The target is a FlgN family protein from Thermodesulfobium.

Target sequence: MKLLDDAVDILEQEKDILIADDVKGLVEITQKKEKVFKLLENALKNRRFLPSEKKEVLSRLEEIKKLNERNMHLLSVAKALNEYTLKICGIPMLEGKPIQNFSFEAKI

Starting nanobody, numbered sequentially along the chain: DVQLQASGGGSVQAGGSLRLSCVASQNVRSFITLGWYRQVPGSQRERVALIGSSGIVYAGSVEGRFTISRDNAKNSIYLQMNNLKPEDSAVYYCRAFDITSYWGQGTQVTVSS

All structures and changes in binding described here are computed, not measured.

## T33K and R95N

The binder's T33, in CDR1, hydrogen-bonds to target Q13 and rests on I17. Its R95, in CDR3, forms a salt bridge with target D9 and also lies against Q13. Mutating both is predicted to reduce binding relative to the starting design. No reliable pose emerges, so lost polar anchors are only a plausible explanation, and the starting design stays.

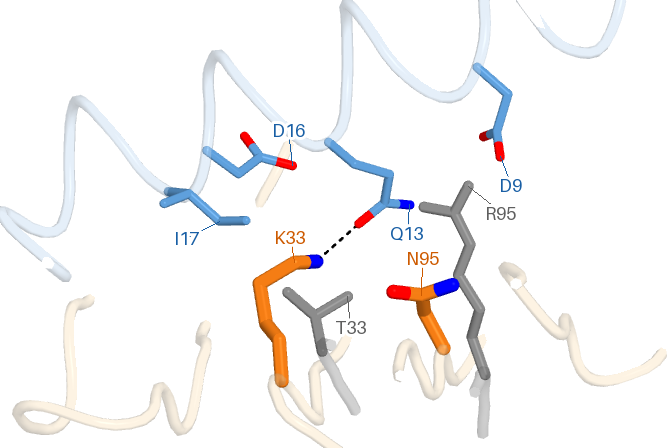
T33K and R95N near target D9, Q13, D16 and I17, with old side chains gray, new ones orange and target residues blue. The close-ups each come from a single predicted structure, whose polar contacts are dashed; the discussion ignores those that don't recur across predictions.

## F97G and T100G

In CDR3, F97 packs against target I10, Q13 and I29, while T100 makes no steady contact. The double glycine variant is predicted to be a far better binder than the starting design, and both mutations carry forward.

The glycines only graze the target, but the backbone of binder D98 now hydrogen-bonds to target Q13, while binder Y37 loses its bond to that residue. A smaller, more flexible loop may settle better against the helix, though neither glycine can be credited alone.

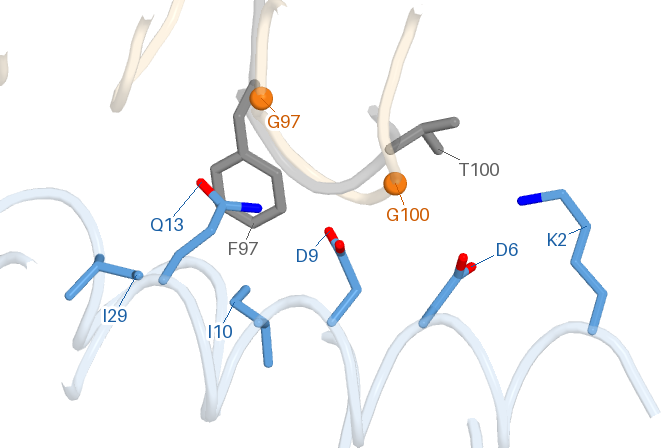
F97G and T100G near target D6, D9, I10, Q13 and I29.

## S54V and I99M

S54, in CDR2, hydrogen-bonds to target D22 through both backbone and side chain, and CDR3's I99 packs against target D6, K32 and V36. Predicted binding falls sharply against the best design so far.

Valine keeps the backbone bond but has no hydroxyl to offer D22. Methionine trades target D6 for K35, and binder S53 loses a hydrogen bond to target E28. Either mutation could be responsible, and neither is kept.

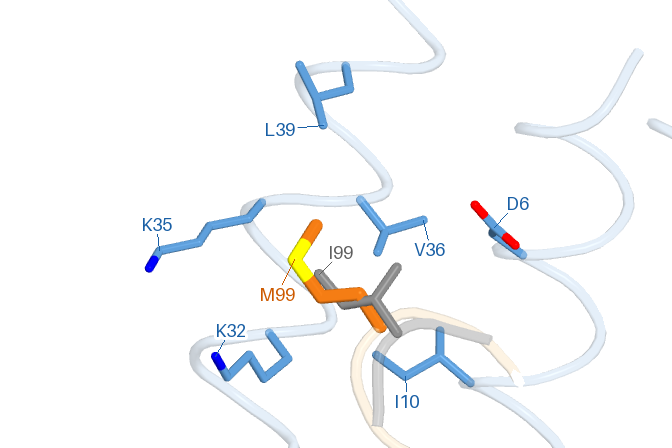
I99M among target D6, K32, K35 and V36.

## S53R and G55K

Also in CDR2, S53 touches target K24 and hydrogen-bonds to E28 and, through its backbone, to D22. Binder G55 only brushes target A20 and D22. The predicted outcome is a gain in affinity, making this the best design so far.

R53 keeps the backbone bond, lies along target K24 and G25, and forms a salt bridge with E28. K55 covers target A20, D21 and D22. Long, positive side chains probably suit this acidic patch, although their separate contributions are unknown.

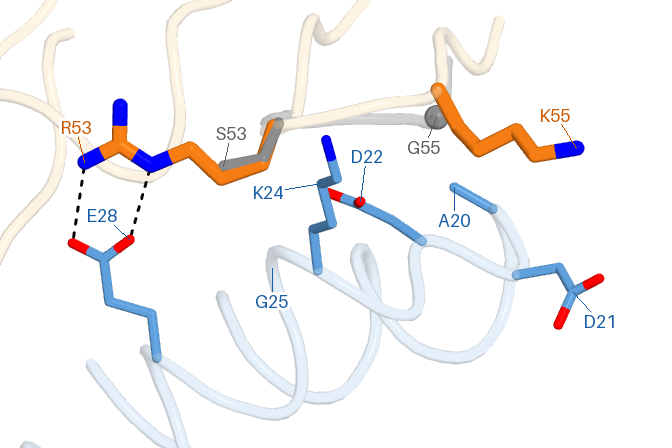
S53R and G55K beside target A20, D21, D22, K24, G25 and E28.

## V57L

By now V57, in CDR2, touches only target A20. With leucine there, the nanobody is expected to bind more readily than the best design so far, and the mutation carries forward. L57 reaches target D16 and I19 as well as A20, so the extra carbon probably lets it cover nonpolar helix surface that valine leaves open.

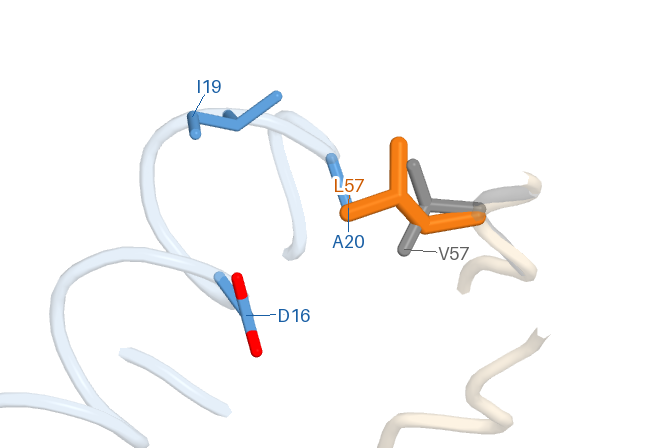
V57L against target D16, I19 and A20.

## R29F and G52L

R29, in CDR1, has no steady contact, and G52, in CDR2, just grazes target D22. Together these mutations do essentially nothing to predicted binding, and they are not kept.

F29 makes no lasting contact either. L52 packs against target I17 and D22, but binder T33 shifts from I17 to Q13, so the leucine may simply take over surface that was already covered.

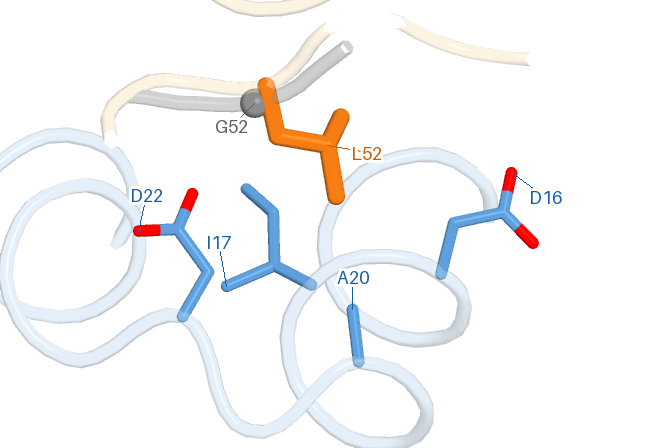
G52L near target D16, I17, A20 and D22.

## G97Q and D98F

Binder G97 skims target Q13. Next to it, D98 makes the backbone hydrogen bond to Q13 and lies against target K32, forming a salt bridge. This variant is predicted to be a far worse binder than the best design so far.

Q97 packs on Q13 and F98 on K32, but the salt bridge and backbone bond are gone, as is the backbone bond from binder S101 to target D9. Added bulk seems a poor exchange for these polar links.

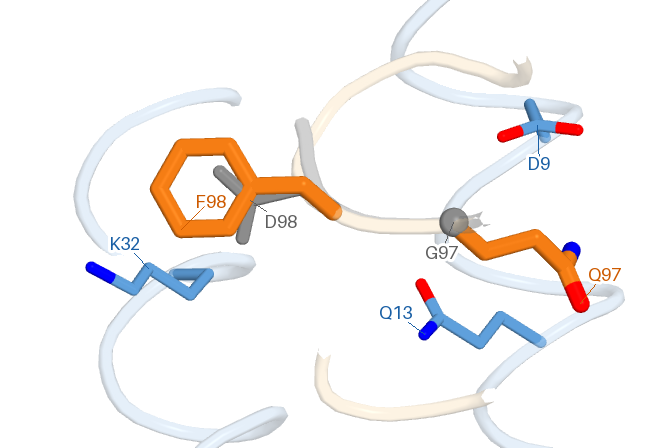
G97Q and D98F near target D9, Q13 and K32.

## K55R

The binder's K55 lies across target A20, D21 and D22. With arginine, predicted binding is about unchanged, so lysine stays. R55 keeps A20 and D22 but leaves D21, and binder S101 loses its backbone bond to target D9. The two long, positive side chains appear roughly interchangeable here.

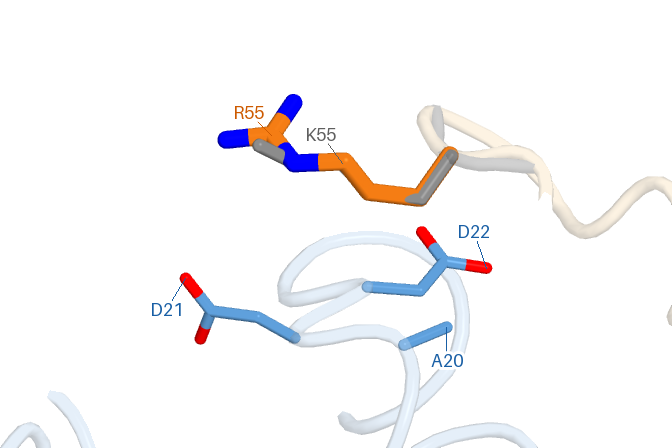
K55R beside target A20, D21 and D22.

## T33S and I99F

Binder T33 bonds to target Q13 and packs on I17, while binder I99 sits against target D6, K32 and V36. The predicted outcome is a large loss of affinity.

Serine, lacking threonine's methyl group, gives up I17 and scarcely reaches Q13. F99 touches target K35 and V36 but leaves D6 and K32. Both positions may depend on a compact, branched side chain, though this pair cannot show which matters more.

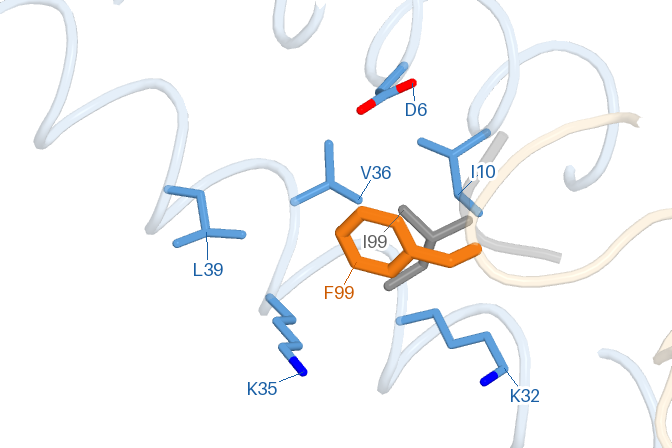
I99F among target D6, K32, K35 and V36.

## K55I and I99Y

These mutations affect opposite ends of the interface, K55 on target A20 to D22 and I99 on target D6, K32 and V36. The variant is expected to bind less readily than the best design so far.

The nanobody is modelled in a different pose, with I55 against target D6, D9 and I10 and its backbone bonded to D9 and Q13. Y99 has no steady contact. Because the whole binder moves, these contacts say little about fit at the original sites.

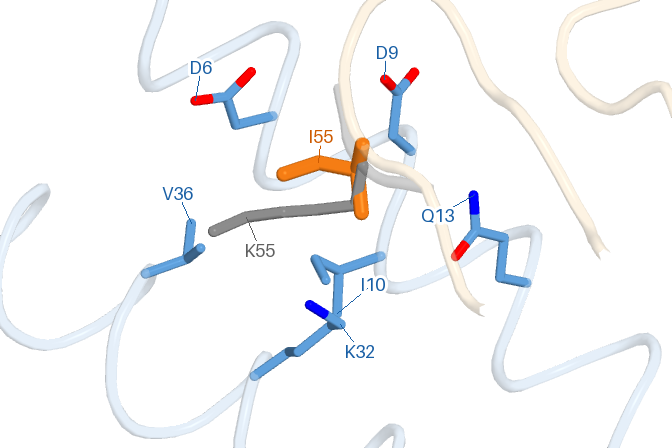
K55I near target D6, D9, I10 and Q13, with the old binder laid onto the new pose.

## I32T and L50H

I32, in CDR1, packs against target E28, I29 and K32, and L50, in CDR2, against target D16. The mutations greatly reduce predicted binding. There is no trustworthy pose to inspect, but both put polar groups in place of hydrocarbon, which may undermine packing in the middle of the interface.

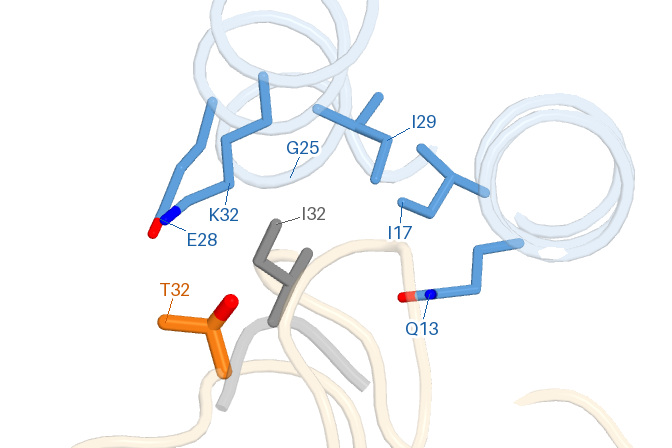
I32T near target E28, I29 and K32, with the variant laid onto the earlier design's pose.

## R53H and K55Q

Binder R53 forms the salt bridge with target E28 and covers K24 and G25, while binder K55 spans target A20 to D22. The variant is predicted to be a much worse binder than the best design so far.

H53 manages only a hydrogen bond to E28 and loses G25, and Q55 no longer touches D21. Removing both positive charges probably weakens the attraction to this acidic region.

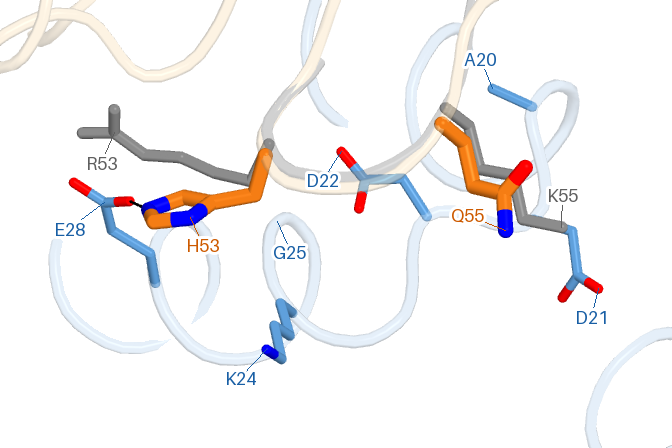
R53H and K55Q beside target A20, D21, D22, K24, G25 and E28.

## D98E

Binder D98 pairs with target K32 and bonds through its backbone to Q13. With glutamate, predicted binding is reduced.

E98 keeps the salt bridge and packs against target I10, Q13 and I29, but its backbone now bonds to that of I10, and binder R95 loses its salt bridge with target D9. The charge is unchanged, so the likely problem is that the extra length shifts CDR3.

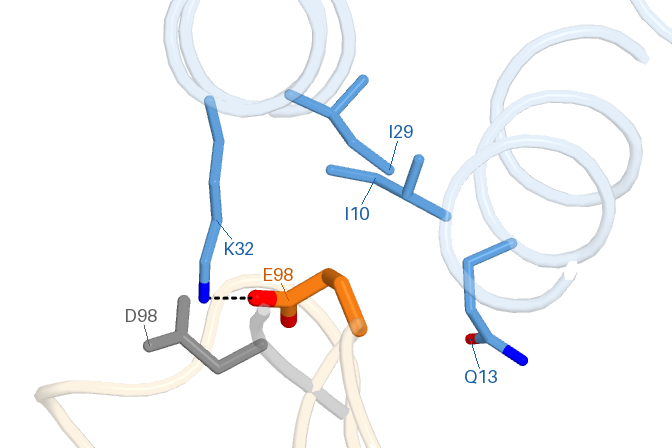
D98E among target I10, Q13, I29 and K32.

## S54Y and L57F

Binder S54 hydrogen-bonds to target D22 and touches K24, and binder L57 covers target D16, I19 and A20. The predicted outcome of making both aromatic is a large loss of affinity.

Y54 retains only the backbone bond to D22, and F57 leaves D16. A new salt bridge between binder K55 and target D21 does not appear to compensate. As with valine, position 54 loses its side-chain bond to D22, which suggests a role for serine's small hydroxyl.

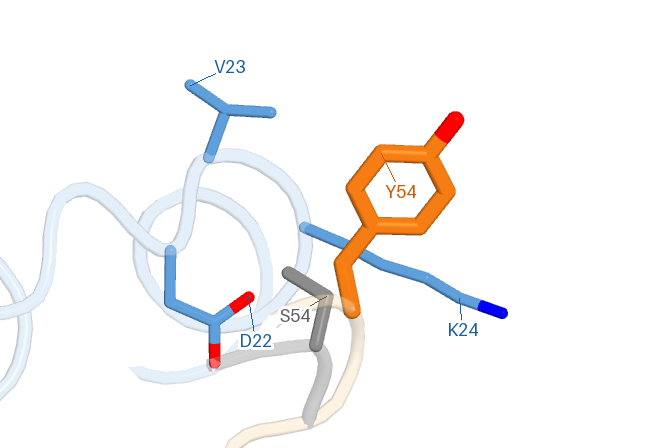
S54Y near target D22, V23 and K24.

## R53H and I99A

Here the binder changes at R53, the partner of target E28, and at I99, which rests on target D6, K32 and V36. It is expected to bind far less readily than the best design so far.

H53 touches E28 without a salt bridge, and A99 only brushes target D6, I10 and V36. Lost charge pairing and lost packing probably both contribute.

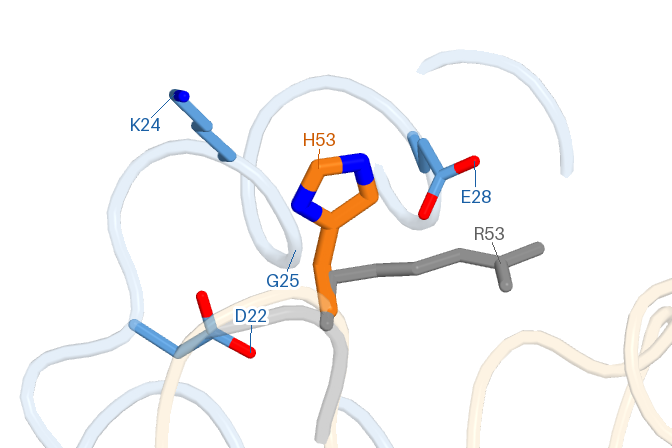
R53H near target D22, K24, G25 and E28.

## D98E and S101G

In CDR3, D98 engages target Q13 and K32, and S101 hydrogen-bonds to target D9 through backbone and side chain. The mutations strongly reduce predicted binding.

E98 makes the same contacts as it does alone, while G101 hardly touches D9. Since the drop is larger than with D98E alone, the serine's bonds to D9 probably matter, at least alongside glutamate.

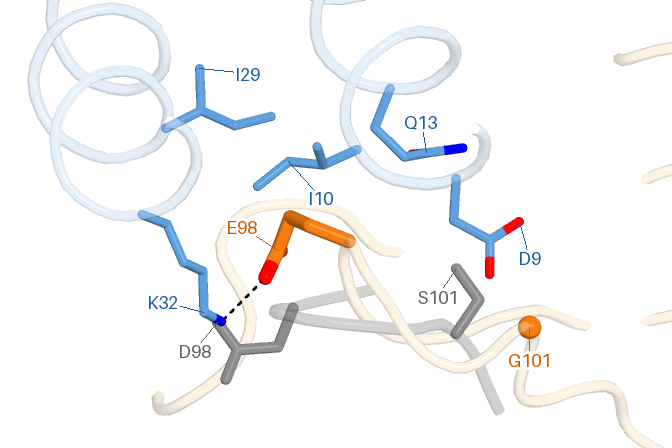
D98E and S101G near target D9, I10, Q13, I29 and K32.

## I32P and R95K

Binder I32 packs against target E28, I29 and K32, and binder R95 pairs with target D9 while lying on Q13. This variant is predicted to be a far worse binder, and it yields no dependable pose. Proline may distort CDR1, and lysine may not reproduce arginine's geometry, but there are no contacts to test either idea.

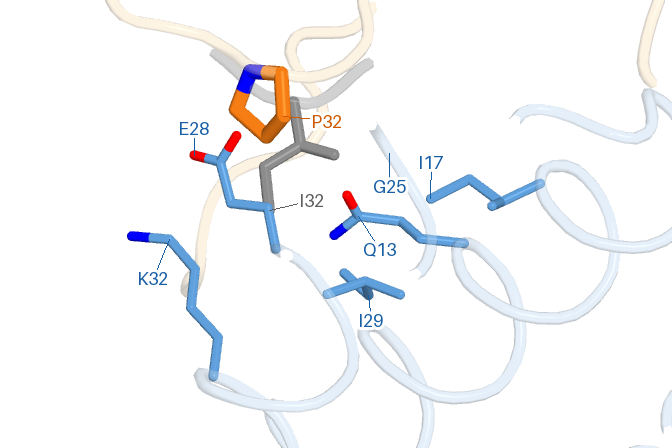
I32P near target E28, I29 and K32, with the variant laid onto the earlier design's pose.

## R53S and I99Q

R53S returns the binder's partner for target E28 to serine, and I99Q replaces the side chain against target D6, K32 and V36. Predicted binding falls steeply.

S53 hydrogen-bonds to E28 in place of the salt bridge, and Q99 touches only V36. Glutamine is probably a poor match for this partly nonpolar site, though the lost arginine could also explain the drop.

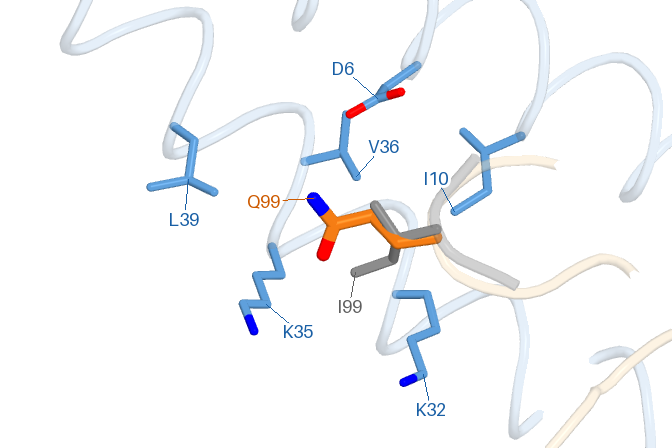
I99Q among target D6, K32, K35 and V36.

## What the target wants

The best design overall carries S53R, G55K, V57L, F97G and T100G. It has a confidently modelled interface and is predicted to bind far better than the starting nanobody.

Final sequence: DVQLQASGGGSVQAGGSLRLSCVASQNVRSFITLGWYRQVPGSQRERVALIGRSKILYAGSVEGRFTISRDNAKNSIYLQMNNLKPEDSAVYYCRAGDIGSYWGQGTQVTVSS

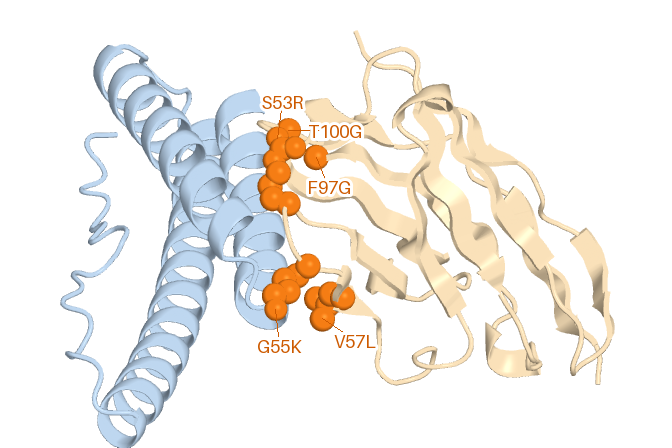
The final complex, with the target pale blue, the binder pale orange and side chains that differ from the start shown as orange spheres.

In CDR2, the predictions favor positive charge facing the target's acidic D21, D22 and E28, with arginine at 53 and lysine or arginine at 55. Between them, serine at 54 bonds to target D22. Leucine at 57 suits target I19 and A20, and nearby the binder's L50 and framework R47 meet target D16.

In CDR3, they favor glycines at 97 and 100, aspartate at 98 for target Q13 and K32, and R95 and S101 for target D9. Compact, branched side chains complete the packing: binder I32 on target I29, T33 on I17 and I99 on V36.

The predictions argue against lengthening the binder's D98. They also disfavor removing the positive charges from its CDR2, placing bulky side chains at 54, or making 32 polar and 99 polar, tiny or aromatic, although these warnings rest on paired mutations. Extra contacts alone are no guide, since the favored side chains seem to be those that fit while preserving the polar links around them.